The target is a bacterial YbgC/FadM family acyl-CoA thioesterase: MKTELSLIVRPTEIDVNGHVNNAKYLEYLEWGREEWYEANDLHYETLKSLGVQTVTVNININYRRECVQGDRLTVTTEPKSVGRSSFVLEQHIYNAEGLHCADALVTSVAMDSETRKSRPVPEELRRLFHAEA

The starting nanobody, numbered sequentially along the chain, is: DVQLVESGGGLVQAGGSLRLSCAASGFTVSDVKMYWGRQAPGKGREWVSGINKPGDRTAYASSVKGRFTISRDNAKNTLYLQMNNLKPEDTALYYCAKHNPEPKAKKYWGQGTQVTVSS

Both the structures and the verdicts on whether an edit strengthens, weakens or maintains binding are computed, not measured.

## Mutant 1: positions 57, 100 and 107

Changing the binder's R to Y at position 57, N to T at position 100 and K to N at position 107 is predicted to be very damaging. In the starting design, our baseline, R57 in CDR2 lies against target L7 and W31, while the CDR3 residues N100 and K107 graze target H43 and D41, respectively. The mutant cannot be placed reliably, so its contacts are unknown.

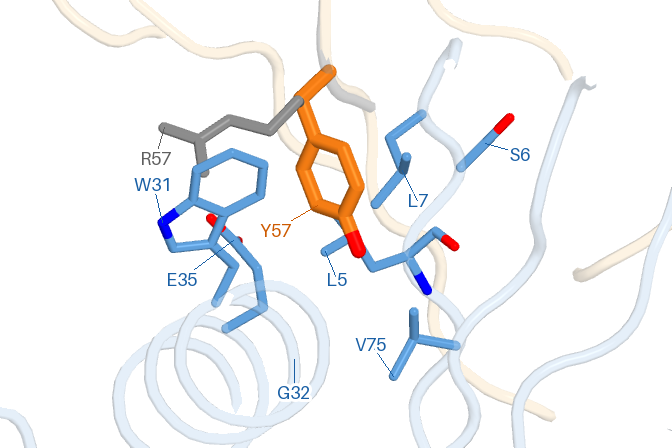
R to Y at position 57, overlaid on the baseline pose, with the old side chain gray, the new one orange and target residues, including L7 and W31, blue. Here and below, any dashes link polar atoms that lie close in one sampled model; some don't hold up in repeat predictions, and the text doesn't count them.

## Mutant 2: positions 58, 100 and 103

With T to V at position 58, N to M at position 100 and P to R at position 103, predicted affinity decreases sharply. Binder T58 makes a main-chain hydrogen bond with target S6, and binder P103 rests against target E45 and S49. Arginine might seem a good partner for that glutamate, but no dependable complex emerges from this combination.

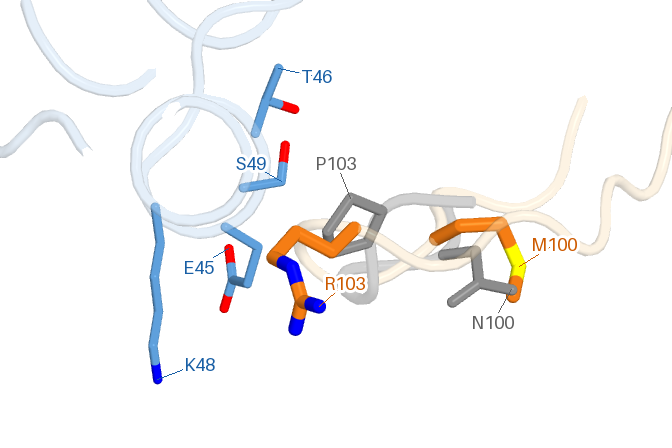
P to R at position 103 and N to M at position 100, overlaid on the baseline pose near target E45 and S49.

## Mutant 3: positions 58, 59 and 99

T to R at position 58, A to R at position 59 and H to N at position 99 give a design far inferior by the score. Binder A59 sits against target L5 and E35, and binder H99 lies by target E38. The new binding mode is uncertain. Arginine may be too large for the alanine's place, though that edit is not isolated.

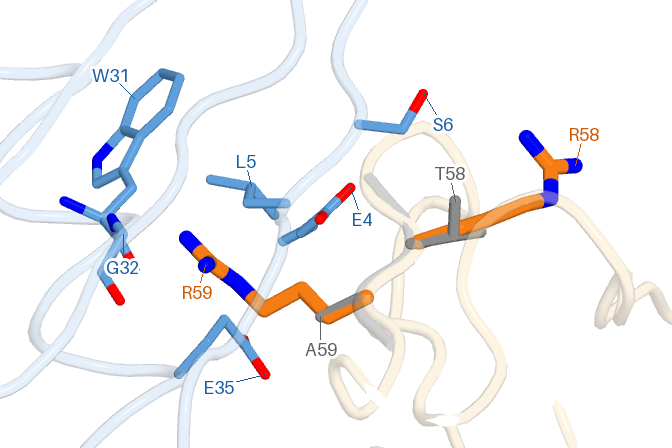
A to R at position 59 and T to R at position 58, overlaid on the baseline pose beside target L5, S6 and E35.

## Mutant 4: positions 57, 101 and 103

Together, R to S at position 57, P to Y at position 101 and P to N at position 103 are expected to hurt badly. Binder P101 only brushes target H43 and E45, and the mutant has no trustworthy pose for comparison. Serine probably cannot cover target W31 as arginine does, and removing both prolines may loosen CDR3.

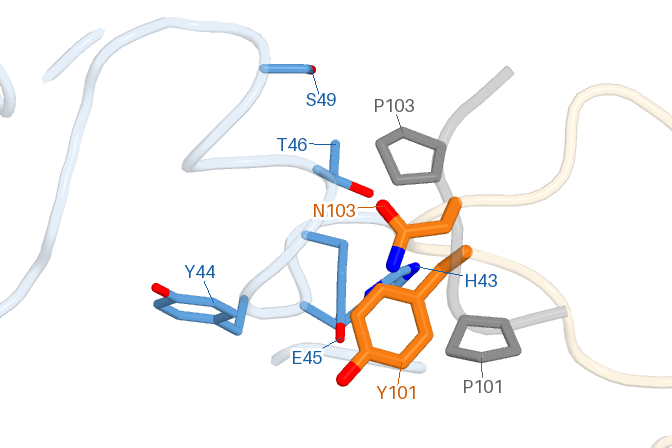
P to Y at position 101 and P to N at position 103, overlaid on the baseline pose near target H43, E45 and S49.

## Mutant 5: positions 59, 99 and 100

This mutant carries A to H at position 59, H to D at position 99 and N to H at position 100, and its predicted affinity decreases steeply. It finds no convincing position on the target. An imidazole replacing the methyl beside target L5 and E35 could cause crowding, but the CDR3 edits may also contribute.

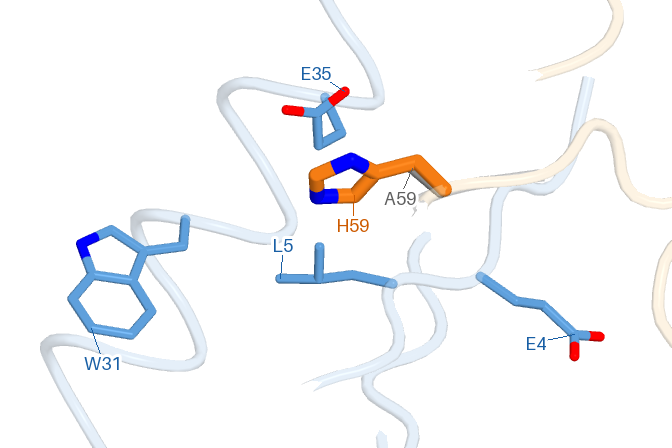
A to H at position 59, overlaid on the baseline pose beside target L5, W31 and E35.

## Mutant 6: positions 33, 56 and 58

Combining K to H at position 33, D to Q at position 56 and T to N at position 58 is predicted to be severely damaging. In the baseline, K33 in CDR1 forms a salt bridge with target E35, as binder D56 does with target R10. Glutamine and a mostly neutral histidine would give up those charge pairs, perhaps explaining why the modelled complex becomes unreliable.

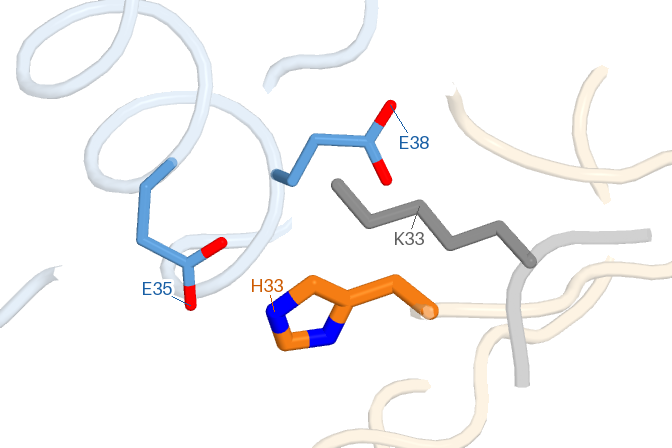
K to H at position 33, with target E35 and E38.

## Mutant 7: position 33

On its own, K to T at position 33 is expected to hurt greatly. Threonine has neither the reach nor the charge to replace the salt bridge to target E35, and the binder's placement becomes doubtful. I infer that the lysine anchors the binder on this acidic helix.

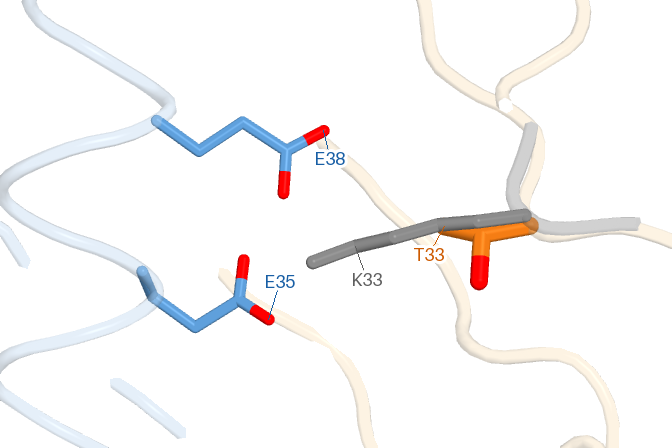
K to T at position 33, overlaid on the baseline pose near target E35 and E38.

## Mutant 8: position 58

T to L at position 58 makes the design far superior by the score. The main-chain hydrogen bond to target S6 persists, leucine gains no steady contact, and binder A59 loses its packing against target L5. The contacts therefore do not explain the gain. The edit is carried forward, and this mutant becomes the baseline.

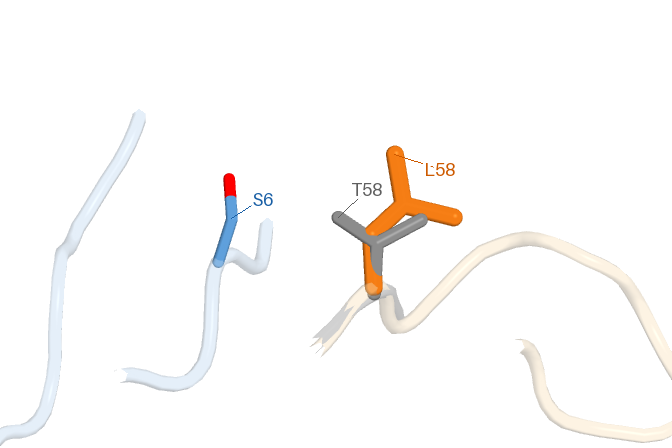
T to L at position 58, with target S6.

## Mutant 9: positions 57, 100 and 101

After R to V at position 57, N to S at position 100 and P to A at position 101, predicted affinity decreases greatly from the new baseline. The binder docks differently: where its R57 lay against target W31, V57 meets target Y28. The edited CDR3 residues lose their light contacts with target H43 and E45. The shorter side chains may be unable to hold the earlier orientation.

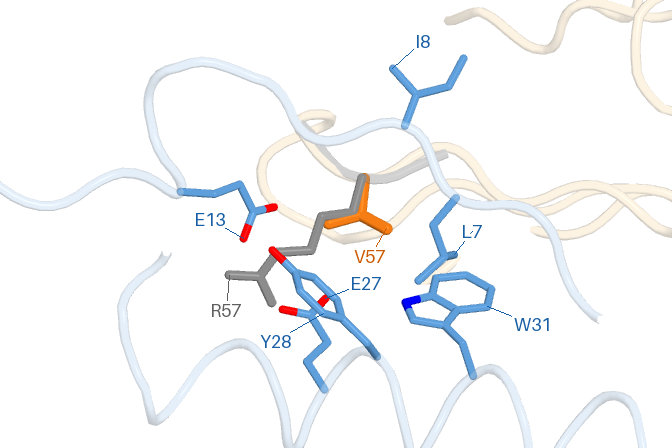
R to V at position 57, with the old binder overlaid on the new pose near target Y28 and W31.

## Mutant 10: positions 58, 59 and 101

L to I at position 58, A to G at position 59 and P to L at position 101 are jointly predicted to be highly damaging. Binder I58 keeps the backbone bond to target S6, but G59 merely skims target E35 and L101 has no lasting partner. Binder H99 and P103 lose packing against target H43 and S49, respectively. New contacts, including a salt bridge from binder K33 to target E38, apparently do not compensate.

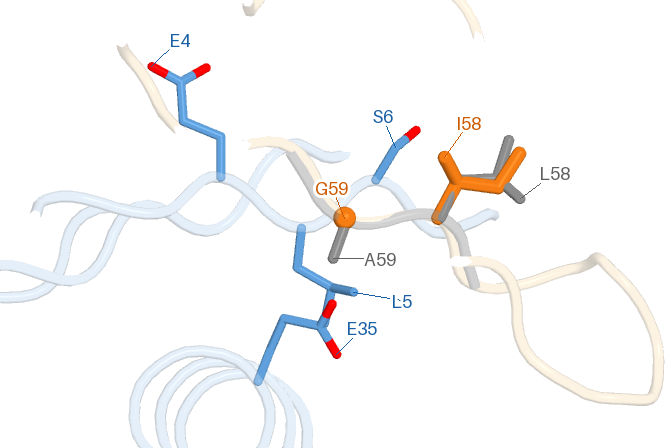
L to I at position 58 and A to G at position 59, with target L5, S6 and E35.

## Mutant 11: position 57

With R to Y at position 57 as its only edit, this mutant is far inferior by the score. Its pose is too uncertain to interpret. An aromatic ring looks a reasonable partner for target W31, but arginine's flexible chain and flat, cationic tip probably fit against the indole in a way that rigid tyrosine cannot.

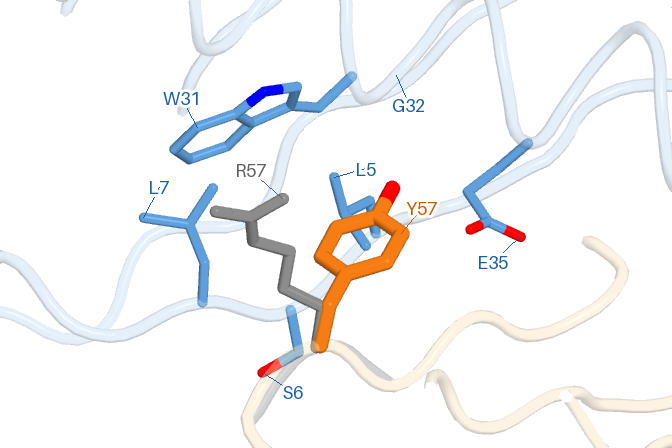
R to Y at position 57, overlaid on the baseline pose beside target L7, W31 and E35.

## Mutant 12: position 58

Changing L to W at position 58 is expected to hurt severely. Tryptophan retains the backbone bond to target S6, adds further hydrogen bonding there, and spreads over target S6, I8 and R72. Farther away, binder S62, H99 and P103 lose packing against target E4, H43 and S49, respectively. The large ring may gain local contact at the expense of the binder's overall seating.

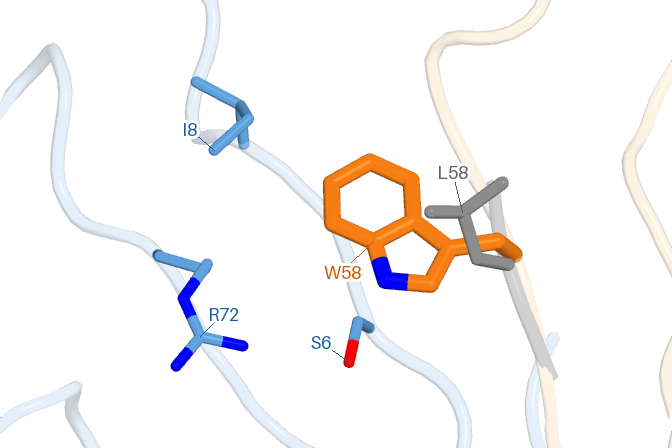
L to W at position 58, with target S6, I8 and R72.

## Mutant 13: position 100

N to D at position 100 is predicted to be tolerated, leaving the design about level with the baseline. Either side chain only grazes target H43, so the added charge probably matters little at this peripheral site. Binder A59 regains contact with target L5, without evident benefit. The edit is not kept.

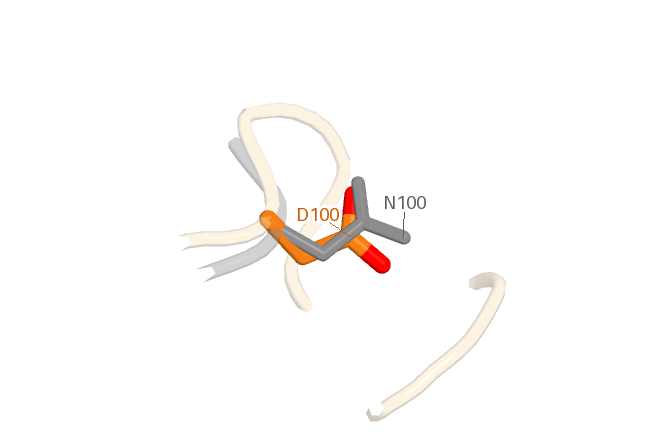
N to D at position 100, with no target residue near enough to draw.

## Mutant 14: position 33

With K to Y at position 33, predicted affinity decreases sharply. No credible complex is obtained. Tyrosine reaches farther than threonine but is equally unable to form the salt bridge with target E35. That a small and a large neutral residue both fare poorly suggests that the positive charge matters.

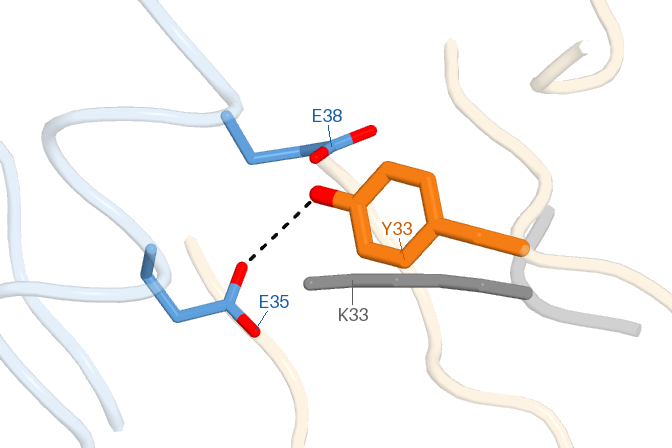
K to Y at position 33, with target E35 and E38.

## Mutant 15: positions 57, 59 and 101

R to M at position 57, A to Y at position 59 and P to K at position 101 leave the design much inferior by the score. Its placement is unresolved. Methionine removes the cation beside target W31, and tyrosine adds bulk beside target E35. Either could be responsible, as could losing the proline near target H43.

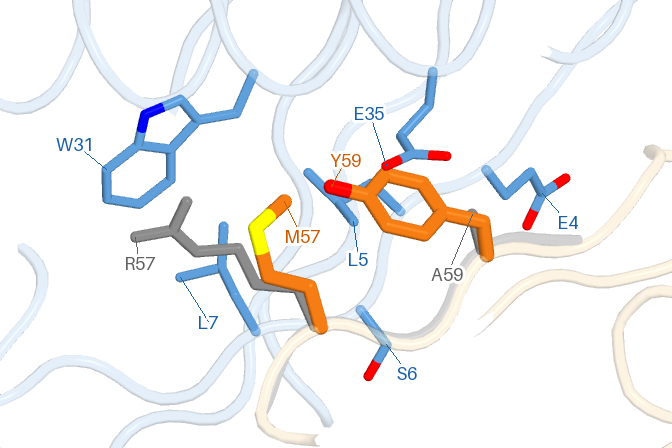
R to M at position 57 and A to Y at position 59, overlaid on the baseline pose near target L5, W31 and E35.

## Mutant 16: position 59

A to N at position 59 is, by itself, predicted to be very damaging. Alanine fits against target E35, whereas the asparagine mutant cannot be docked with any certainty. There may be little room between the target's strand and helix for a larger, polar group, which would also fit the mutants carrying arginine, histidine or tyrosine here.

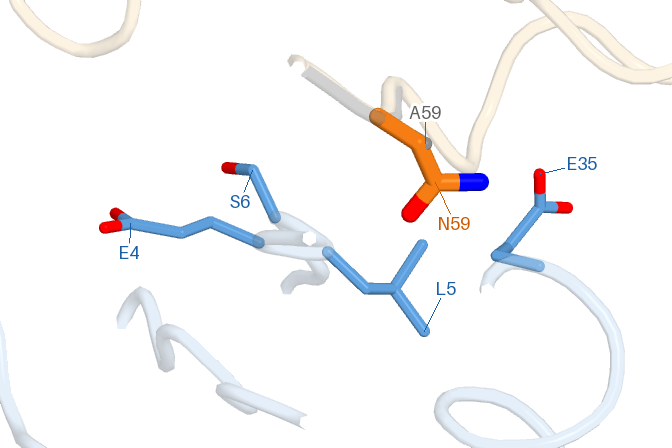
A to N at position 59, overlaid on the baseline pose beside target L5 and E35.

## Mutant 17: positions 99, 103 and 105

H to E at position 99, P to N at position 103 and A to G at position 105 are together predicted to be advantageous. In the baseline, binder H99 hydrogen-bonds to target E38 and leans on target H43; E99 has no persistent target contact. Binder N103 just brushes target E45, giving up the proline's packing, while G105 comes lightly against target H43, E45 and T46.

Meanwhile, target E38 gains a salt bridge with binder K33 and a hydrogen bond with binder Y35. Removing the histidine may free that glutamate for these partners, but no edit can be credited alone. All three are kept.

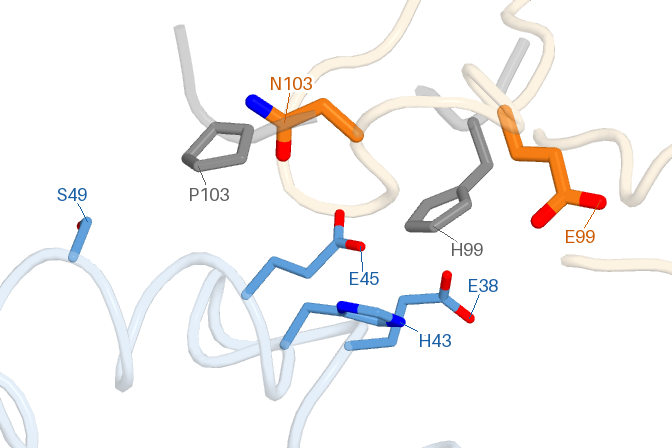
H to E at position 99 and P to N at position 103, with target E38, H43, E45 and S49.

## What this target wants

The best design overall is mutant 17, which carries L58, E99, N103 and G105 and is far superior to the start by the score: DVQLVESGGGLVQAGGSLRLSCAASGFTVSDVKMYWGRQAPGKGREWVSGINKPGDRLAYASSVKGRFTISRDNAKNTLYLQMNNLKPEDTALYYCAKENPENKGKKYWGQGTQVTVSS

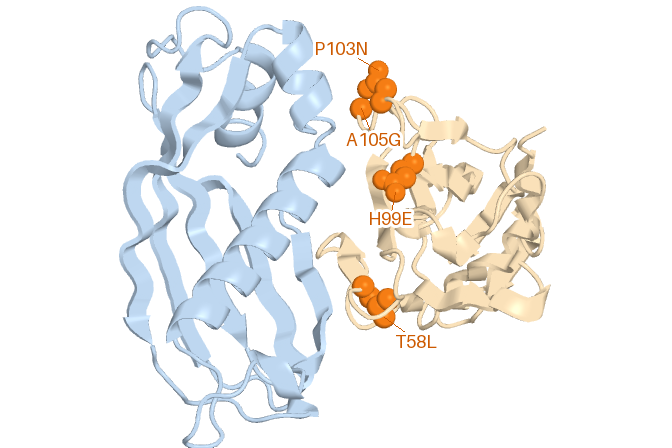
The whole final complex, with the target pale blue, the binder pale orange and side chains that differ from the start as orange spheres.

The predictions favor a binder that pairs its backbone with the target's N-terminal stretch. In the confidently modelled final interface, binder L58, Y60 and S62 make main-chain hydrogen bonds with target S6, E4 and K2, respectively. The binder's framework adds W47 against target M1, T3 and A39, and K65 against target E4, although neither position is varied here.

Facing the acidic helix, the predictions favor lysine at binder position 33, bridging target E35 and E38, with binder Y35 as a neighboring hydrogen-bond donor. In CDR2 they favor arginine at 57 against target W31, a medium-sized aliphatic leucine at 58, and a small alanine at 59 against target L5 and E35. CDR3 appears more adaptable: it accepts several edits, and its K104 ends up against target H43 with a backbone hydrogen bond to target E45.

On the binder, the choices expected to hurt are neutral residues at 33, tyrosine at 57, tryptophan at 58 and probably anything larger than alanine at 59. Extra contact at one position is a poor guide to predicted affinity when the rest of the interface loosens.